# Minibinder variants against phosphorylated carbohydrates phosphatase

The target was phosphorylated carbohydrates phosphatase from Pseudomonadota.

Target sequence: MPAETGGPTGHGEREVSDRWHVDAVLLDMDGTLLDTEKVYFDSLVAALNGCGYTDDVAALCHSMVGLPGPVCEAMLLDRYGAAFPLAEVNRAFIVHRDRMFDAALPLKSGAIELLDGLAAAACPIAIVTSSSRRTTERHLAIAGIRERFDTLLTLDDVTHGKPDPELYLKAAARLGVTPPACVAVEDSNHGVAAAHAAGAITLMVPDMAPPLEETRGKCAAVLPDLHAVLALLRERGAFGC

Starting binder sequence: SNKPEEIIFLSYIRLPDGVEVWYFLRNGRPTLYVADPEAGISYESFDTPDEVLARVREVLPDYRWEMRDGRLDVFQ

All structures and binding outcomes described here were predicted by computation, and none was measured.

Trial 1. Compared with the starting design, the binder carrying S11Y showed a loss of predicted affinity. Ser11, on the binder's first strand, had only grazed target Pro163, and the tyrosine variant could not be placed reliably on the target. A large ring may not have fitted where the small serine sat, but there were no dependable contacts to confirm this. Serine was kept.

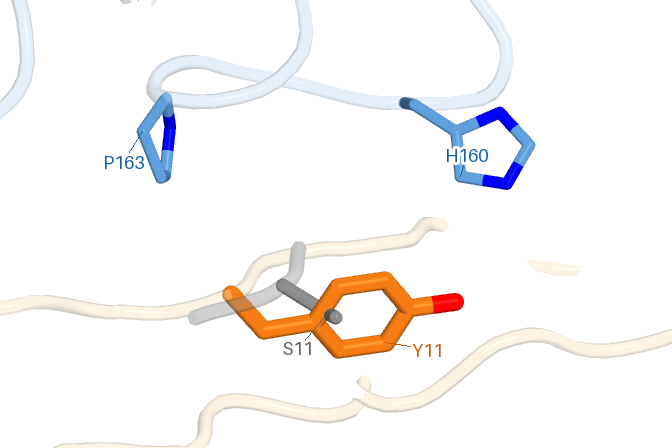
S11Y is shown beside target His160 and Pro163, with the old side chain in gray, the new one in orange and target residues in blue. Throughout, dashed lines are the polar contacts of just the one model drawn; a bond that most other predictions lack is treated as absent in the text.

Trial 2. Following E5D, the binder was predicted to bind about as strongly as before. Glu5, in a loop near the binder's N terminus, had rested against target Met75, whereas the shorter aspartate lay against target Ser63. The mutation preserved the charge and traded one helical contact for another, apparently an even exchange, and it was not carried forward.

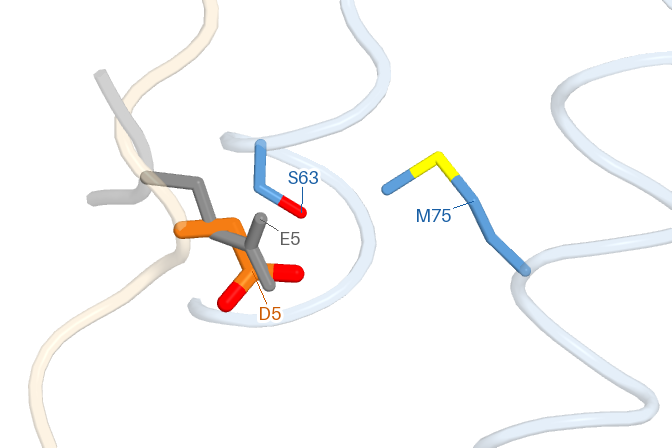
E5D is shown with target Ser63 and Met75.

Trial 3. The binder was modified through Y43Q, and its predicted affinity held steady. Tyr43, on the binder's fourth strand, had touched Ala74 and Asp78 on a target helix, while glutamine reached only Ala74. The aromatic ring therefore seemed to offer little that a slimmer polar side chain could not. The starting design remained the running best.

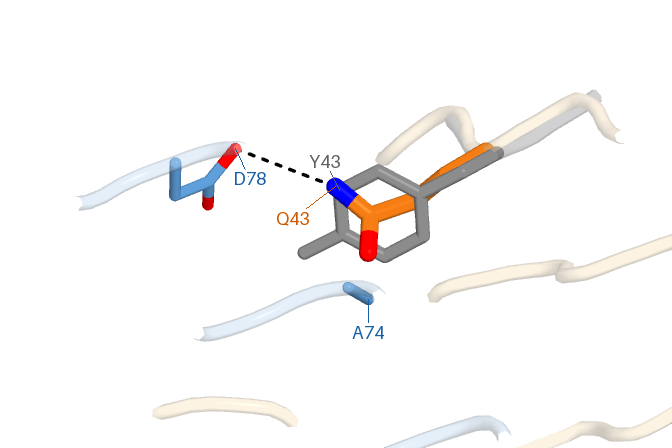
Y43Q is shown with target Ala74 and Asp78.

Trial 4. In the Y43M variant, modelled binding was about as strong as in the running best. Methionine kept tyrosine's contact with target Ala74 and exchanged target Asp78 for Met75. Elsewhere, binder Pro4 settled against target Ala59 and His62, and the backbone of binder Glu5 formed a hydrogen bond to target Ser63. These additions brought no evident advantage, and the mutation was set aside.

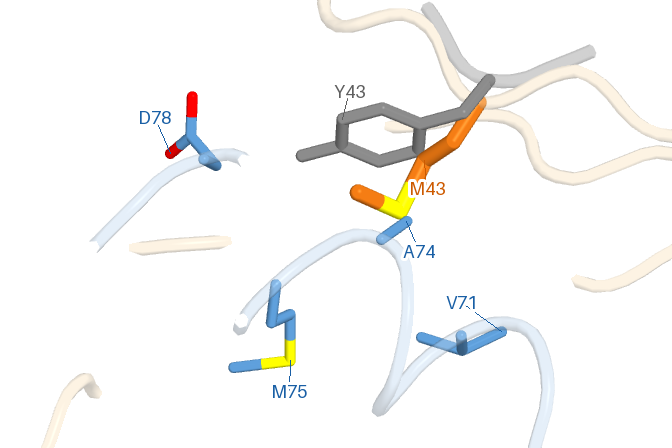
Y43M is shown with target Val71, Ala74, Met75 and Asp78.

Trial 5. The predicted effect of E5Y/R14N, judged against the running best, was neutral. Where binder Glu5 had met target Met75, tyrosine spread across target Leu60, Ser63, Met75 and Arg79. On the binder's first strand, replacing Arg14 removed a salt bridge to target Asp156. Asparagine instead hydrogen bonded to the backbone of target Leu155 and Val158 and leaned on target Thr159, with which it kept the backbone pairing. Both mutations may have been harmless, or their effects may have cancelled. Neither was retained.

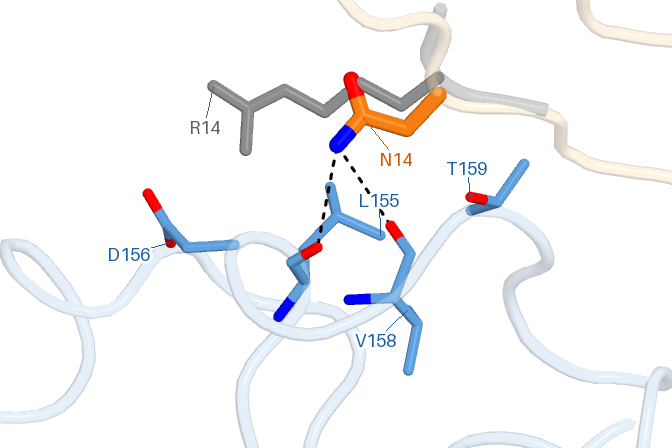
R14N is shown with target Leu155, Asp156, Val158 and Thr159.

Trial 6. The V74Q variant was expected to bind more weakly than the running best. Val74, on the binder's sixth strand, had made only light contact with Thr159 and His160 in a target loop. With glutamine there, no trustworthy bound arrangement emerged. The longer side chain might have been hard to accommodate, although valine's sparse contacts did not explain the loss. Valine stayed.

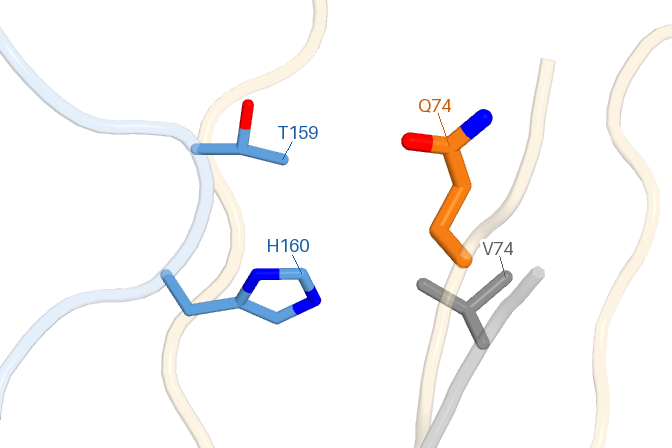
V74Q is shown with target Thr159 and His160.

Trial 7. In comparison to the running best, the binder carrying L10R showed essentially no change in predicted affinity. At this position on the binder's first strand, leucine and arginine alike just brushed target Pro163. Binder Arg71 no longer sat near the similarly charged target Lys218, but any relief of repulsion gave no net benefit. The mutation was not kept.

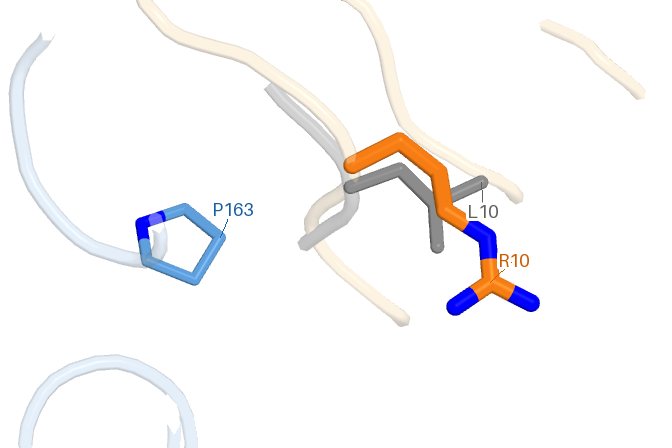
L10R is shown with target Pro163.

Trial 8. Following I13T, the binder was predicted to bind more weakly. Ile13, on the binder's first strand, had lain against target His160, between two binder residues whose backbones paired with the same target loop. The threonine variant yielded no reliable complex. A smaller, more polar side chain plausibly covered the histidine less well and gave that pairing less support. Isoleucine was retained.

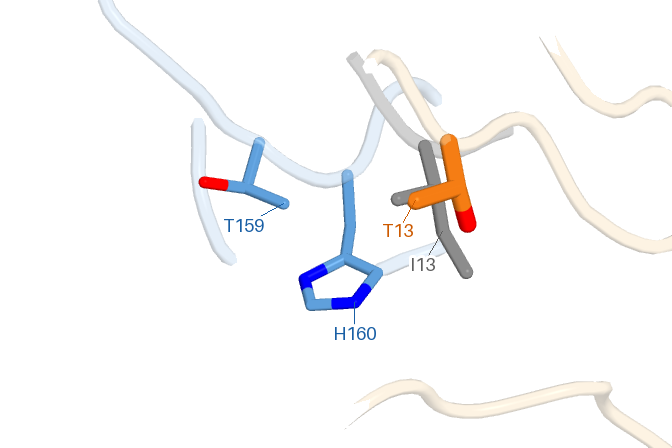
I13T is shown with target Thr159 and His160.

Trial 9. The binder was modified through Y12Q, and its predicted affinity rose. Like tyrosine, glutamine on the binder's first strand touched target Leu155 and Gly161 and made a backbone hydrogen bond with Gly161. The contacts changed elsewhere: binder Asn2 reached target Asp56, binder Phe9 reached target Gly66, and binder Arg71 was no longer close to target Lys218. The more flexible side chain may have let the binder seat better, though the local contacts alone did not account for the gain. This variant became the running best.

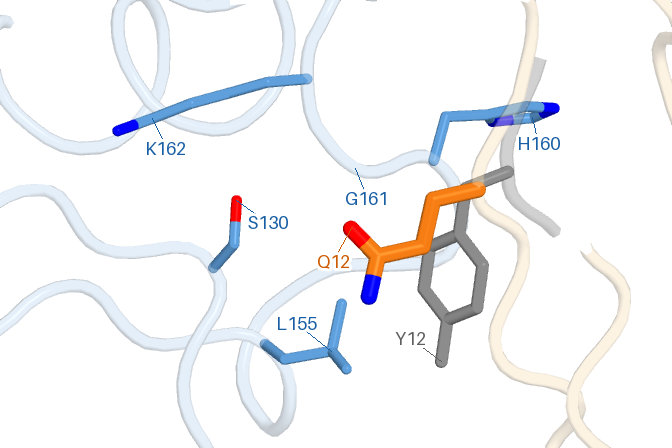
Y12Q is shown with target Ser130, Leu155, His160, Gly161 and Lys162.

Trial 10. In the E5D/V74E variant, modelled binding was far weaker than in the running best. Binder Glu5 had been resting on target Ser63, and binder Val74 had skimmed target Thr159 and His160, but the double mutant had no dependable placement. Because E5D had been neutral in the starting design and V74Q unfavorable, the long, charged glutamate was the likelier cause. This trial did not separate the two mutations, and both were dropped.

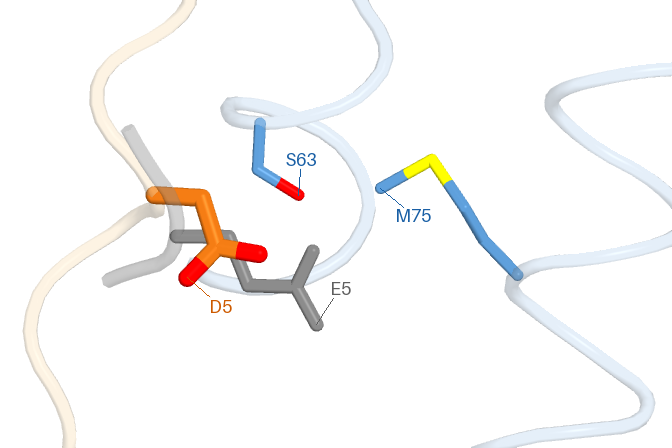
E5D is shown with target Ser63 and Met75.

Trial 11. The effect of Y33E on predicted binding, judged against the running best, was a large reduction. Tyr33, on the binder's third strand, had covered target Pro68, Pro70 and Val71, whereas glutamate made only glancing contact with target Pro70, Val71 and Ala74. Binder Pro4, Phe9 and Trp22 gained contacts with target His62, Pro68 and Pro70, respectively, while binder Asn2, Phe9 and Ile41 lost those with target Asp56, Gly66 and Pro70. A carboxylate, which is costly to shield from water, probably suited this nonpolar patch poorly. The mutation was rejected.

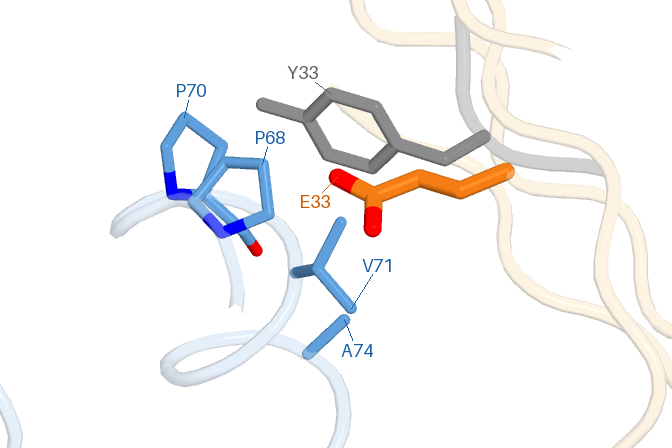
Y33E is shown with target Pro68, Pro70, Val71 and Ala74.

Trial 12. The W22F variant was expected to bind more strongly than the running best. On the binder's second strand, Trp22 had touched target Pro68, and phenylalanine touched both Pro68 and Val71. Binder Pro4, Phe9 and Arg26 also picked up target His62, Pro68 and Met75, respectively, although binder Phe9 left target Gly66 and binder Ile41 left target Pro70. The smaller, wholly nonpolar ring appeared to fit this hydrophobic surface better than the bulky indole. W22F joined Y12Q in the running best.

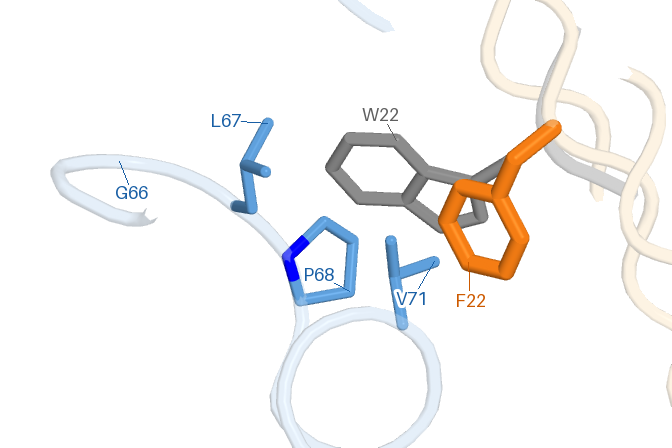
W22F is shown with target Gly66, Leu67, Pro68 and Val71.

Trial 13. Compared with the running best, the binder carrying F9L showed no appreciable change in computed affinity. Phe9, on the binder's first strand, had spanned target Pro68 and His190, and leucine held only His190. Binder Gln12 also lost target Leu155, but binder Ile8 met target Leu212 and binder Tyr43 hydrogen bonded to target Asp78. These shifts may have balanced out, and an aromatic ring did not seem essential here. The mutation was not adopted.

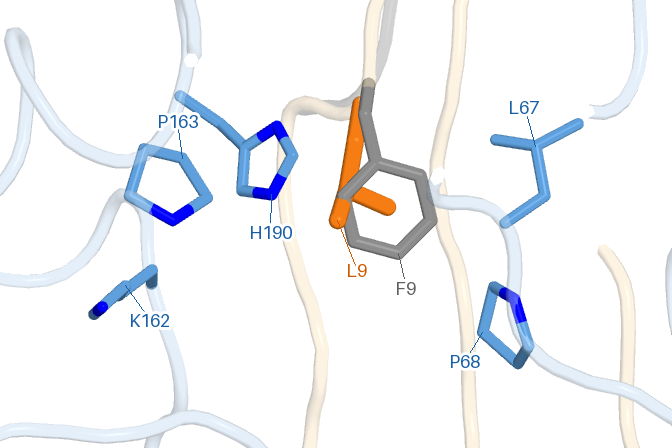
F9L is shown with target Leu67, Pro68, Lys162, Pro163 and His190.

Trial 14. Following F9Y, the binder was predicted to bind about as strongly as before. In place of phenylalanine's contacts with target Pro68 and His190, tyrosine lay against target Leu67 and His190 and hydrogen bonded to the backbone of target Gly66 and Leu67. Binder Phe22 also reached target Leu67. The new hydrogen bonds may only have repaid the cost of taking polar groups out of water. Phenylalanine stayed.

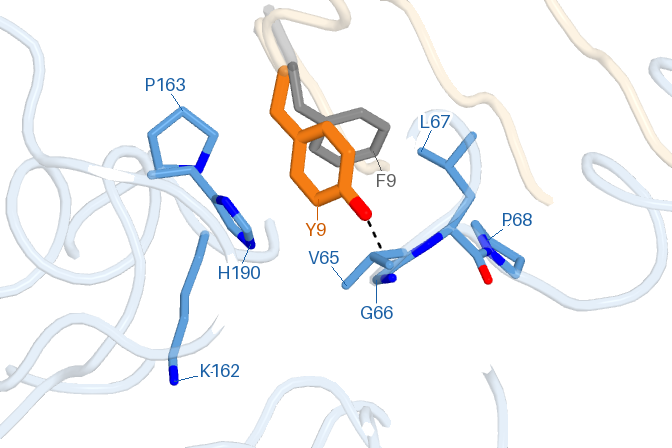
F9Y is shown with target Val65, Gly66, Leu67, Pro68, Lys162, Pro163 and His190.

Trial 15. The binder was modified through Y33V, and its predicted affinity rose. In the running best, binder Tyr33 had contacted target Pro70 and Ala74. Valine touched only Ala74, but binder Phe22, Ala35 and Ile41 all closed onto target Pro70. A compact hydrophobic residue, well suited to a strand, probably made room for its neighbors to pack. The earlier glutamate result suggested that removing the ring was not enough and that the replacement also had to be nonpolar. Y33V was carried forward.

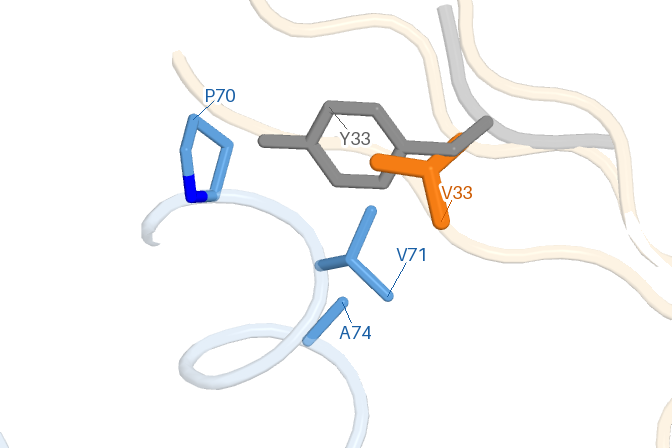
Y33V is shown with target Pro70, Val71 and Ala74.

Trial 16. In the F24S variant, modelled binding was weaker than in the running best. Phe24, on the binder's second strand, had pressed against target Val71, while serine made no consistent contact with the target. Binder Ile7 took over from binder Arg26 against target Met75. Serine was presumably too short and polar to cover the valine, leaving a gap in the hydrophobic face. Phenylalanine was retained.

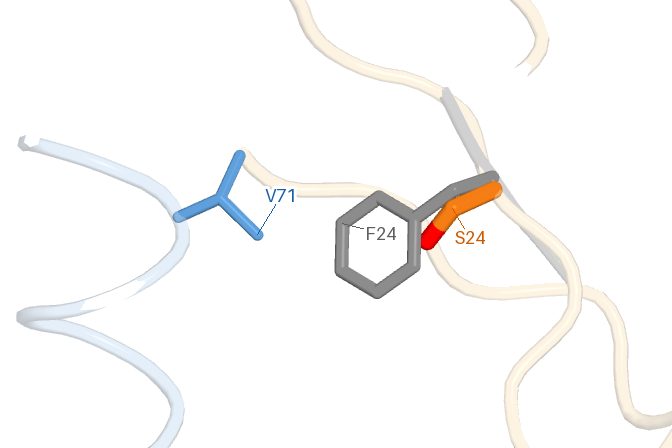
F24S is shown with target Val71.

Trial 17. The predicted effect of Y43L/D73V, judged against the running best, was an improvement. Binder Leu43 kept tyrosine's contacts with target Ala74 and Asp78 and added target Met75. On the binder's sixth strand, Asp73 had been near the negatively charged target Asp164, and valine removed that pairing of like charges while resting on target His160. Binder Gln12 gained target Pro68, binder Arg26 and Ile41 lost target Met75 and Pro70, respectively, and binder Arg71 ceased to lie near target Lys218. Better nonpolar packing and less repulsion were both plausible reasons, but neither mutation was tested alone. The pair entered the running best.

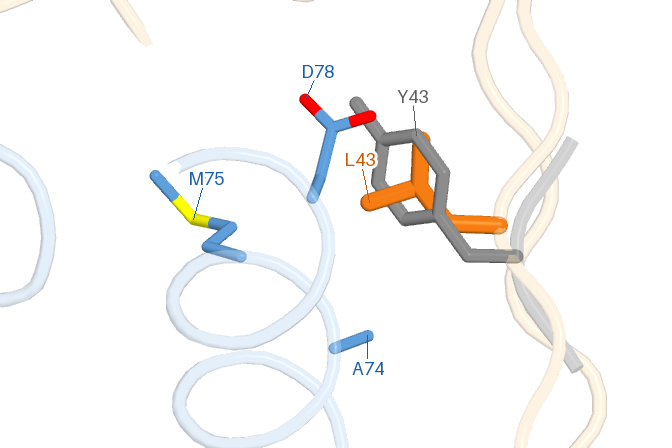
Y43L is shown with target Ala74, Met75 and Asp78.

Trial 18. The V74S variant was expected to bind on par with the running best. Binder Val74 had by now formed a backbone hydrogen bond to target His160, and serine preserved it. Tolerance of this small polar residue suggested that length, more than polarity, had counted against glutamine and perhaps glutamate, although those were tried in earlier designs. The mutation was not carried forward.

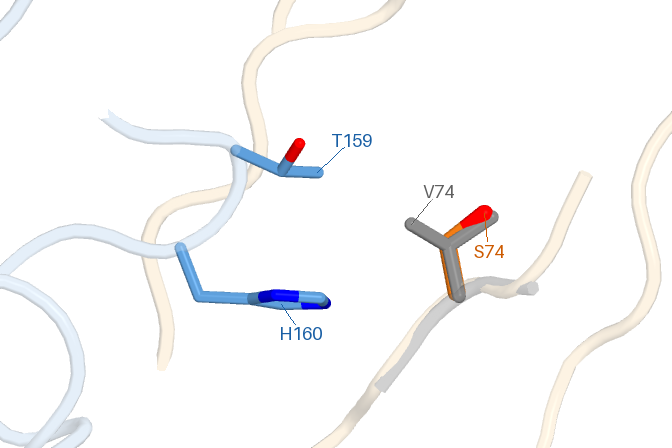
V74S is shown with target Thr159 and His160.

The best design overall came from trial 17 and carried Y12Q/W22F/Y33V/Y43L/D73V. It was predicted to bind far better than the starting design, and its interface was modelled with confidence.

Final binder sequence: SNKPEEIIFLSQIRLPDGVEVFYFLRNGRPTLVVADPEAGISLESFDTPDEVLARVREVLPDYRWEMRDGRLVVFQ

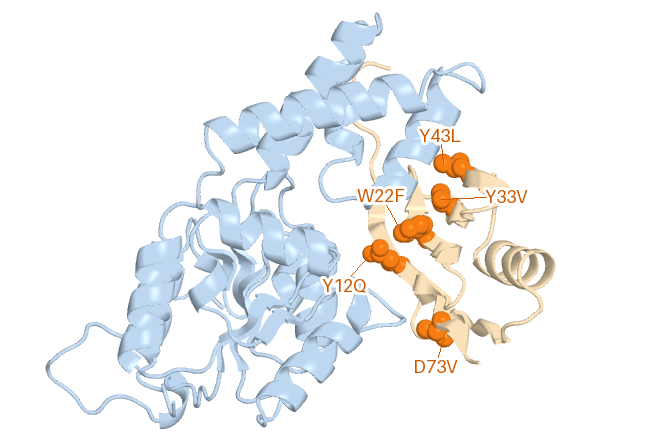
The whole final complex is shown with the target in pale blue, the binder in pale orange and the side chains that differ from the start as orange spheres.

The predictions favored a binder that engaged two main target surfaces. The first was the target loop around His160, where binder Gln12 and Arg14 paired through their backbones with target Gly161 and Thr159. Glutamine was preferred to tyrosine at binder position 12, and isoleucine to threonine at position 13. Binder Val73 added nonpolar cover for target His160 and avoided an acid near target Asp164, though its benefit was seen only together with binder Leu43.

The second was the largely hydrophobic target surface from Leu67 to Met75. Here the predictions favored phenylalanine at binder positions 22 and 24, valine at 33 and, as part of that pair, leucine at 43, with binder Arg26 forming a salt bridge to nearby target Asp78. Binder position 9 bridged the two surfaces and accepted phenylalanine, leucine or tyrosine.

On the binder, the predictions argued against a bulky ring at position 11, an acid at 33, small polar residues at 13 or 24, and long polar side chains at 74. Extra contacts or hydrogen bonds alone often left predicted binding unchanged, and the favored designs combined intact backbone pairing with nonpolar side chains sized to pack together.